# Mutating a helical minibinder against a coral THO complex subunit

The binder covers a surface of helices and loops where nonpolar side chains lie among charged and polar ones. This surface belongs to THO complex subunit 1-like isoform X1 from *Montipora capricornis*. All structures and binding effects described here are computed, not measured.

Target sequence: MDLAQKTRKNEEQEMDKSSEAEALDQSFSYKSGTPSRDDVLLIAHELGTKWKMLGRVLDVSEPVLEQIEKDNDELSERCYKVLIRWQERFASEATYQRLAQALQHPPVDRAALAVKYCEKKTG

Starting sequence of the 65-residue binder: QLLALLAAAPFSAENKRFFESEYKRDKKQYKKYKKWYNEDDEDIKALYEWLKRIIKLLKKALKKA

Folding the sequences together gives this model.
């Protein structure tokens, strides 16, 4: 293999890596639109003690979070209400992408739920 | 993860708009929780410290885009 072929082959490999990075950026795609009722219910049962921190990251107000805590004893209900109030306030902006990013915030520490419920499946 | 994605800028146009929205929201949250910062409240402390870090990362990533 002469030098010109090796150089072109390396440039094609670099282009492939750049295309993979762009593909990863695109394949780090989340489901379109807002979370379905089914996904909200499933997430609510798995979110656990981080419901209040998730609410803060999603810009749910502290008075709303305190009311949810006061009105509901069970974690799953608190989690559900946080997500519902988030969707009500932000409407079309309450997307899977926003929820996935919030779940991945270290203070929330629920990245597995972002993968499980928010990421688009290719199969 | 989130940090890896932010370090990999530049973004698509849609992702750039999303992260611009995130940056504005996080700056407002930072100002809010800076007022509430309390060494004895570990949840507020953790959120404040994360907001401080993520704002810097978002600013850097958005400049690359």
């Amino acid at each position: 293999m002469d030098l010109a072929q090796k150089t072109r082959k390396n440039e094609e490999q670099e282009m492939d890596k750049s295309s993979e990075a762009e593909a990863l950026d695109q394949s780090f795609s989340y489901k379109s639109g807002t979370p379905s009722r089914d996904d909200v219910l499933l997430i609510a049962h798995e979110l656990g003690t981080k419901w209040k921190m998730l609410g803060r990251v999603l810009d749910v107000s502290e008075p709303v979070l305190e009311q949810i805590e006061k009105d509901n004893d069970e974690l799953s209900e608190r989690c559900y209400k946080v997500l519902i109030r988030w969707q009500e306030r932000f409407a079309s902006e309450a997307t899977y992408q926003r929820l996935a990013q919030a779940l991945q915030h270290p203070p929330v520490d629920r990245a597995a739920l972002a993968v499980k419920y928010c990421e688009k499946k290719t199969g | 993860q989130l940090l890896a994605l932010l370090a990999a800028a530049p973004f698509s146009a849609e992702n750039k708009r999303f992260f611009e929205s995130e940056y504005k929201r996080d700056k407002k949250q930072y100002k809010k929780y800076k007022k509430w910062y309390n060494e004895d409240d570990e949840d507020i402390k953790a959120l404040y410290e994360w907001l401080k870090r993520i704002i810097k990362l978002l600013k850097k990533a958005l400049k690359k885009a």

The binder's second helix runs past target Gln97, Arg98, Asp59 and Glu62, while its third covers target Met53, Arg56 and the His105–Pro107 loop. Each trial mutates the parent sequence, meaning the best binder so far.

## Trial 1: position 46

Predicted binding of the target improves after mutation of alanine 46 to glutamate. The alanine, in the third helix, only grazes target Pro107, whereas glutamate rests against it. The gain may come from the longer side chain's methylene groups reaching the proline ring. Glu46 is carried forward.

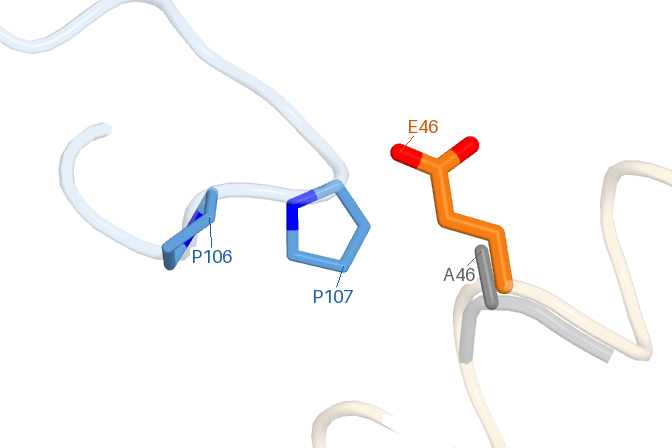
Alanine 46 (gray) to glutamate (orange), with target Pro106 and Pro107 (blue). Throughout, dashed lines are the polar contacts of just the one model drawn; a bond that most other predictions lack is treated as absent in the text.

## Trial 2: positions 14 and 33

Two mutations are made in the second helix, glutamate 14 to arginine and tyrosine 33 to alanine, and the predicted outcome is a steep decline. In the parent, Glu14 has no stable contact, while Tyr33 lies against target Arg56 and hydrogen-bonds to target Glu62. The variant cannot be placed reliably. Losing the tyrosine is a plausible cause, but neither mutation is isolated, and both are dropped.

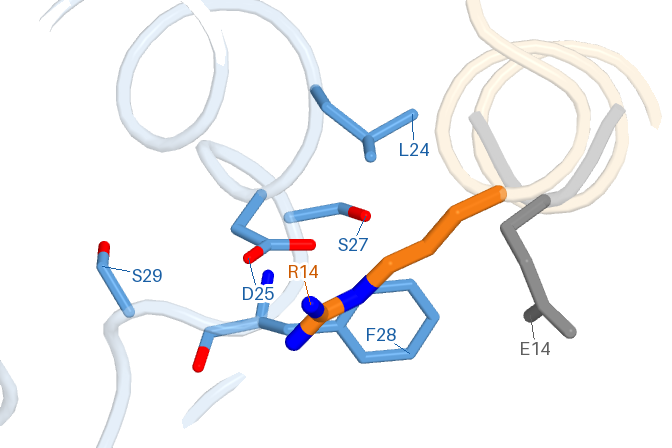
Glutamate 14 to arginine, overlaid on the parent's pose near target Leu24, Asp25 and Phe28.

## Trial 3: position 25

Modelled binding after mutation of arginine 25 to tyrosine is much weaker. This second-helix arginine lies against target Arg98 despite their shared positive charge. Tyrosine would remove that repulsion, yet no dependable binding arrangement emerges. The contacts do not explain the loss, and Arg25 stays.

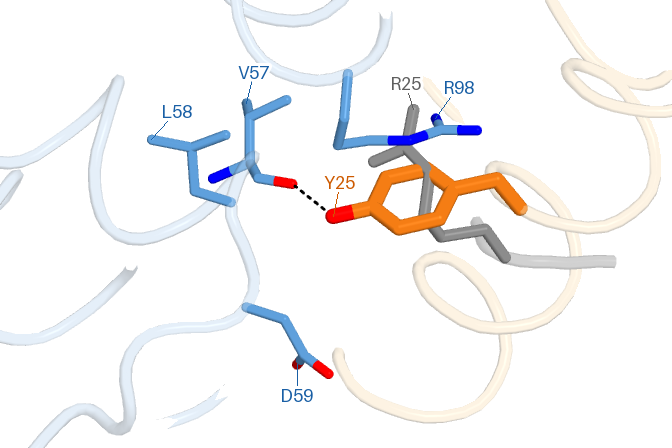
Arginine 25 to tyrosine, with target Val57, Asp59 and Arg98.

## Trial 4: positions 33 and 43

Mutating tyrosine 33 to alanine and aspartate 43 to glutamate is expected to leave the binder holding the target far less tightly. Alanine lacks the ring and hydroxyl that meet target Arg56 and Glu62, and glutamate lengthens a third-helix side chain already touching target Met53. The variant's placement is uncertain. Alanine 33 is shared with trial 2, which casts suspicion on it without proving it responsible. Neither mutation is kept.

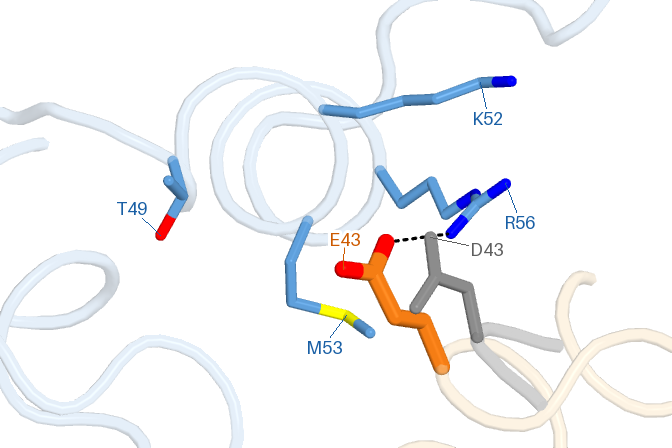
Aspartate 43 to glutamate, with target Lys52, Met53 and Arg56.

## Trial 5: positions 26 and 29

Per the model, mutating aspartate 26 to tyrosine and glutamine 29 to leucine probably enhances recognition greatly. Both sit in the second helix. Asp26 hardly reaches target His105, whereas tyrosine hydrogen-bonds to it. Position 29 trades a hydrogen bond to the backbone of target Arg56 for packing against target Val57 and Asp59. Elsewhere, binder Ser21 gains a hydrogen bond to target Arg98, and binder Tyr33 settles against target Glu62.

Longer reach at 26 and nonpolar contact at 29 may both contribute, though their effects cannot be separated. Both enter the parent sequence.

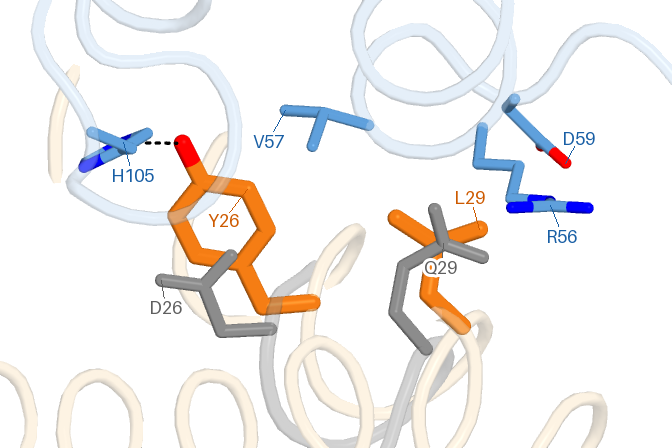
Glutamine 29 to leucine and aspartate 26 to tyrosine, with target Arg56, Val57, Asp59 and His105.

## Trial 6: position 15

Computed binding remains comparable after mutation of asparagine 15 to glutamine. The asparagine, in the second helix, hydrogen-bonds to the backbone and side chain of target Asp25. The longer glutamine leans on target Phe28 instead, and binder Leu5 and Ser12 also lose hold of target Asp25. The new packing may offset these losses. The parent keeps Asn15.

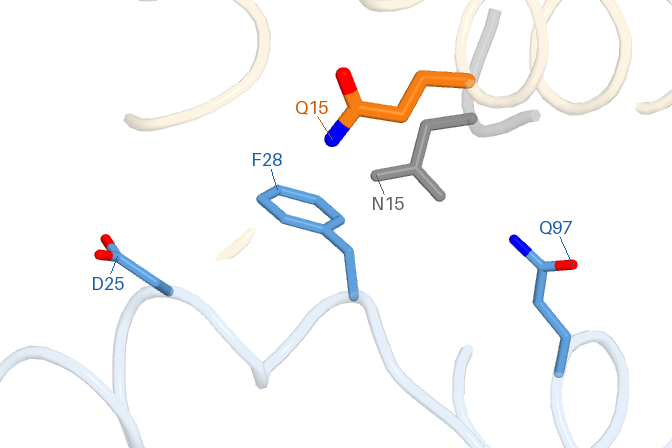
Asparagine 15 to glutamine, with target Asp25, Phe28 and Gln97.

## Trial 7: position 15

The mutation here is asparagine 15 to tyrosine, and the predicted outcome is a decline in binding. Like glutamine, tyrosine meets target Phe28 while the same contacts with target Asp25 disappear. The contacts therefore do not explain the different outcomes, although a bulky, rigid ring may be harder to accommodate. Asn15 is retained.

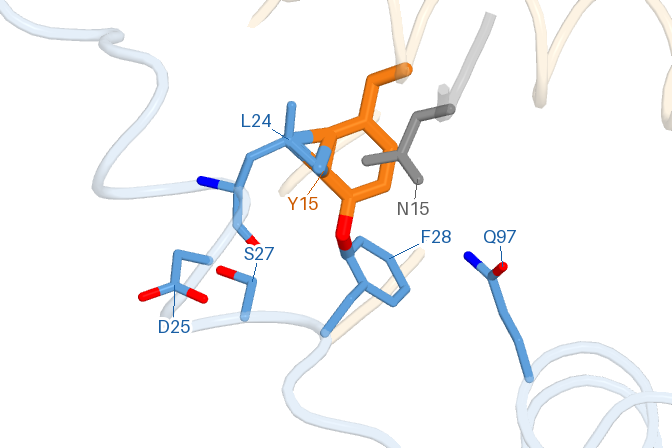
Asparagine 15 to tyrosine, with target Asp25, Phe28 and Gln97.

## Trial 8: positions 43 and 54

After mutation of aspartate 43 to phenylalanine and isoleucine 54 to threonine, modelled binding is far weaker. In the parent's third helix, Asp43 touches target Met53 and Ile54 touches target His105. The variant has no reliable placement. Crowding by phenylalanine or poorer packing by the small, polar threonine could be responsible. Both are discarded.

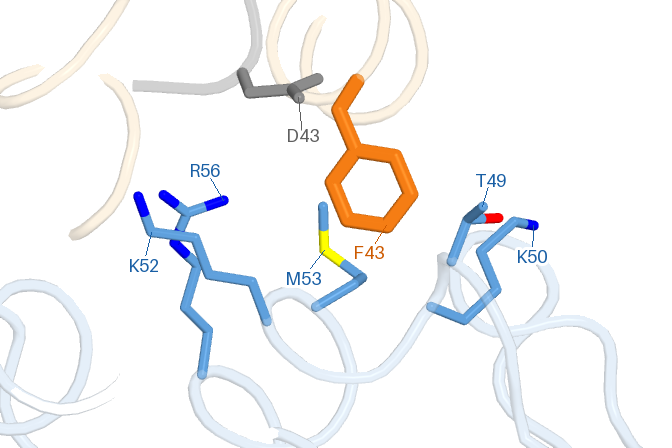
Aspartate 43 to phenylalanine, with target Lys52, Met53 and Arg56.

## Trial 9: position 47

Mutating leucine 47 to tyrosine is predicted to leave the binder much less tightly bound. This third-helix leucine nestles against target Met53 and Arg56, whose carbon chains suit an aliphatic partner. With tyrosine, the model finds no convincing pose, suggesting that a larger ring with a polar tip fits poorly. Leu47 stays.

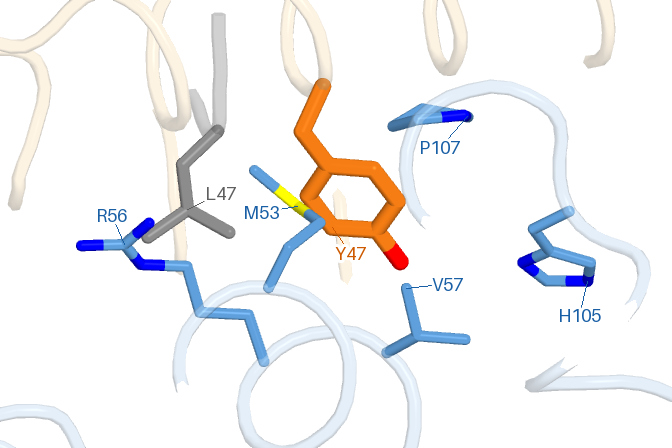
Leucine 47 to tyrosine, with target Met53, Arg56 and Val57.

## Trial 10: position 19

Per the model, mutating phenylalanine 19 to leucine probably impairs recognition. The second-helix phenylalanine only brushes target Phe28 and Gln101, and leucine makes no lasting contact. Binder Leu5 and Ser12 also lose their contacts with target Asp25, so the ring may help position neighbouring parts of the binder. The parent keeps Phe19.

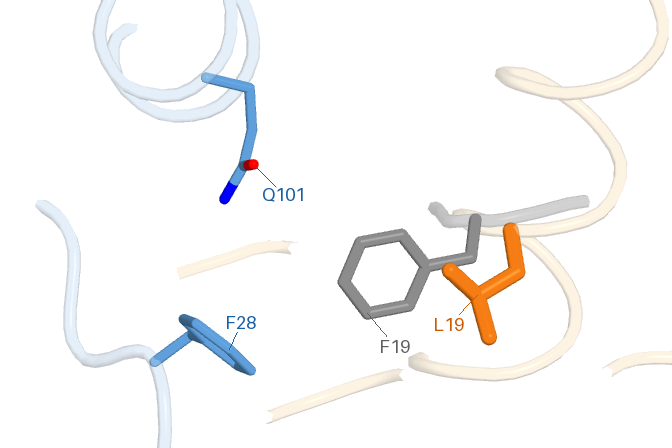
Phenylalanine 19 to leucine, with target Phe28 and Gln101.

## Trial 11: position 29

After mutation of leucine 29 to phenylalanine, predicted binding deteriorates sharply. Leucine fits against target Val57 and Asp59, whereas the variant cannot be positioned with confidence. Both side chains are hydrophobic, so size or shape probably matters here. Leu29 is retained.

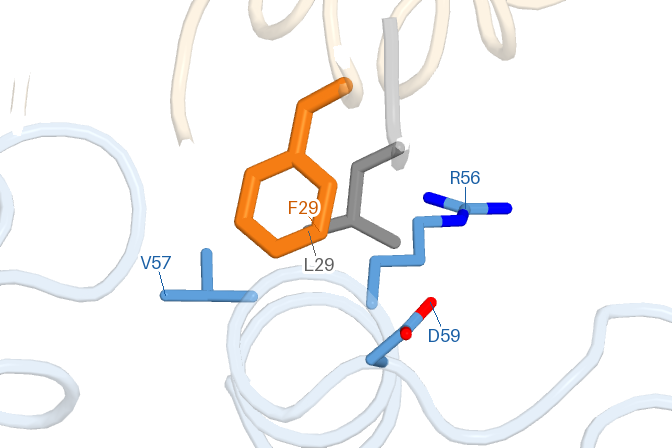
Leucine 29 to phenylalanine, with target Arg56, Val57 and Asp59.

## Trial 12: position 8

The first helix receives the mutation alanine 8 to leucine, and the computed outcome is essentially no change. Alanine skims target Leu24, and leucine finds no steady partner. Binder Phe19 gains contact with target Gln101, while binder Trp36 leaves target Glu62 and hydrogen bonding to target Asp25 thins. These changes may roughly cancel. Ala8 stays.

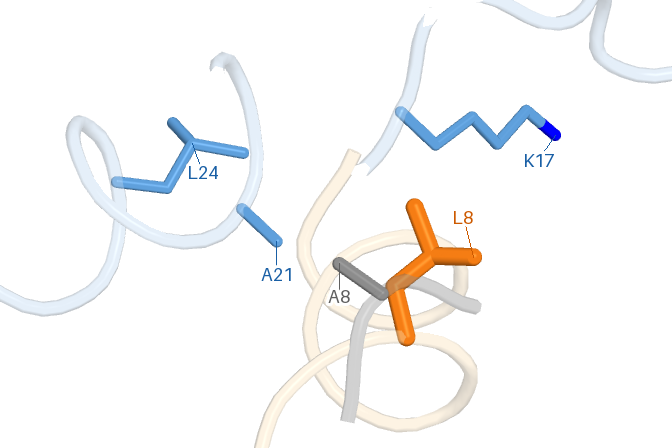
Alanine 8 to leucine, with target Lys17, Ala21 and Leu24.

## Trial 13: positions 2 and 3

After mutation of leucine 2 to proline and leucine 3 to glutamate, predicted binding is stronger. Leu2 touches target Phe28 in the parent, but neither Leu3 nor either new residue has a steady target contact. The binder shifts: its Phe11 meets target Gln26, and its Phe19 meets target Leu24 and Gln101. Meanwhile, binder Leu5 leaves target Asp25 and Phe28, and the Ser12 backbone loses its hydrogen bond to that aspartate.

Proline and glutamate both generally suit the start of a helix, so the benefit may arise indirectly from repositioning the first helix. Both are carried forward, with neither credited alone.

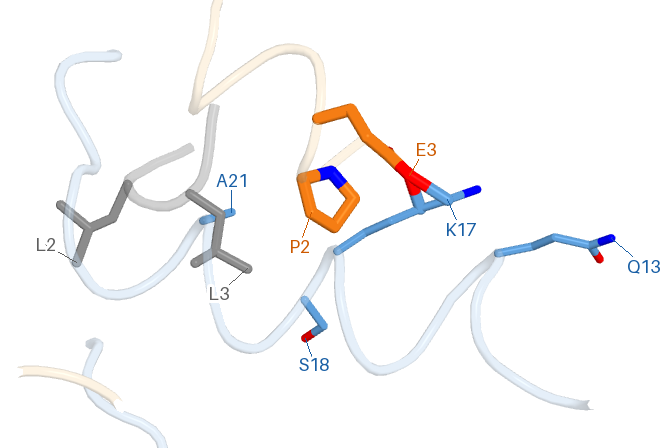
Leucine 2 to proline and leucine 3 to glutamate, with the old binder overlaid on the new pose near target Gln13, Lys17, Ser18 and Ala21.

## Trial 14: position 47

In the updated parent sequence, mutating leucine 47 to tyrosine is expected to loosen binding greatly. Leucine still rests on target Met53 and Arg56, and tyrosine again yields no trustworthy pose. The repeat supports the inference that this site prefers a compact aliphatic side chain. Leu47 remains.

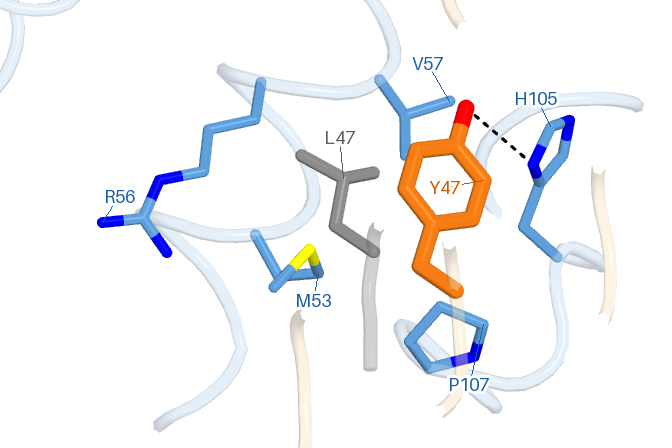
Leucine 47 to tyrosine, with target Met53, Arg56, His105 and Pro107.

## Trial 15: positions 25 and 50

Per the model, mutating arginine 25 to tyrosine and tryptophan 50 to phenylalanine probably leaves recognition intact. Tyrosine preserves arginine's hydrogen bond to the backbone of target Val57 and lies against target Arg98 without charge repulsion. In the third helix, phenylalanine still covers target His105, Pro106 and Pro107, but exchanges target Val57 for Glu20.

As the pose shifts, binder Tyr26 packs against target His105, and binder Lys28 forms a salt bridge with target Asp59 while nearing the like-charged target Arg89. Binder Phe11 loses target Gln26, and binder Phe18 loses target Gln97 and Arg98. The contrast with trial 3 suggests that tolerance of Tyr25 depends on the surrounding sequence. Neither mutation is adopted.

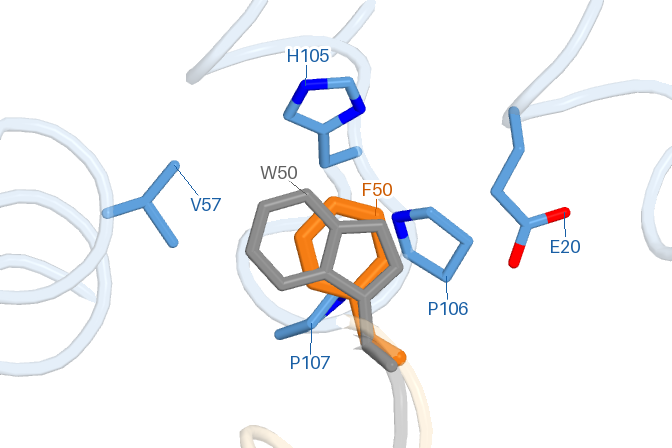
Tryptophan 50 to phenylalanine, with target Glu20, Val57, His105, Pro106 and Pro107.

## Trial 16: positions 11 and 25

After mutation of phenylalanine 11 to glutamine and arginine 25 to glutamine, computed binding deteriorates severely. Phe11, in a loop, lies against target Leu24 and Gln26, contacts that its replacement loses. Gln25 keeps the hydrogen bond to the target Val57 backbone and adds one to target Arg98. The binder shifts, bringing its Tyr26 and Leu29 against target His105 and Val57, respectively, but pulling its Phe19 off target Leu24 and Gln101. Lost aromatic packing may outweigh the gains, although neither mutation is tested alone. Both are dropped.

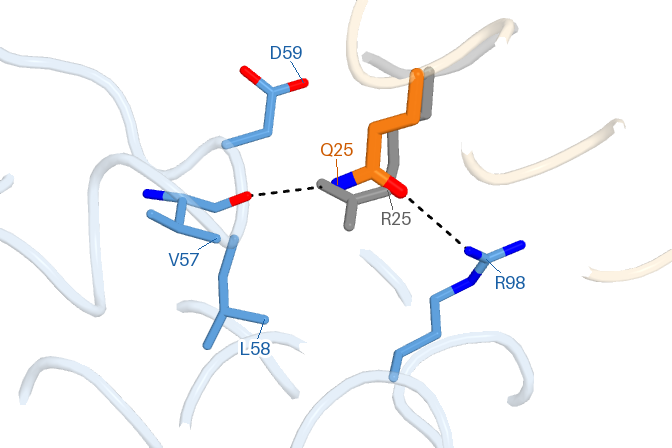
Arginine 25 to glutamine, with target Val57, Asp59 and Arg98.

## The resulting design

The best design comes from trial 13 and is predicted to bind far better than the start, with a confidently modelled interface. It carries Pro2, Glu3, Tyr26, Leu29 and Glu46.

Final sequence: QPEALLAAAPFSAENKRFFESEYKRYKKLYKKYKKWYNEDDEDIKELYEWLKRIIKLLKKALKKA

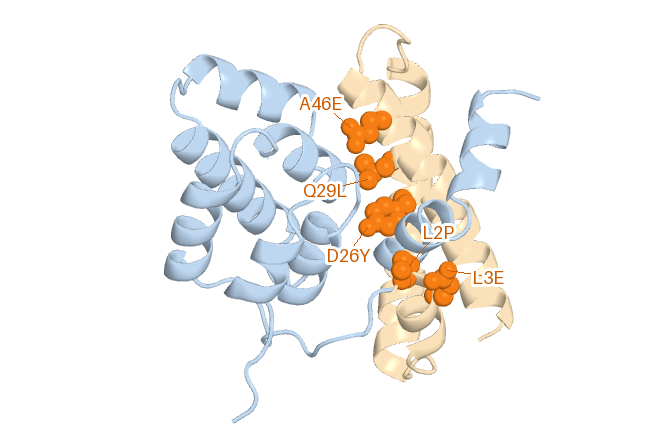
The final complex, with the target in pale blue, the binder in pale orange and side chains that differ from the start as orange spheres.

## What the predictions favor

On the binder's second helix, the predictions favor a tyrosine at 26 that hydrogen-bonds to target His105, paired with a leucine at 29 beside target Asp59. Binder Tyr33 spans target Arg56 and Glu62, while binder Glu22 and Lys32 complement the charges of target Arg98 and Asp59. Aromatic rings at binder positions 11, 18 and 19 cover target Leu24, Gln26, Gln97, Arg98 and Gln101.

On the third helix, they favor leucine at 47 against target Met53 and Arg56, an aromatic ring at 50 over the target's His105–Pro107 loop, and glutamate at 46 reaching target Pro107.

The predictions argue against tyrosine at binder positions 15 and 47, phenylalanine at 29 and leucine at 19. Replacing binder Phe11, Tyr33, Asp43 or Ile54 also looks risky, though that evidence comes only from paired mutations. Removing the like charge at binder position 25 brings no predicted gain in any variant tried.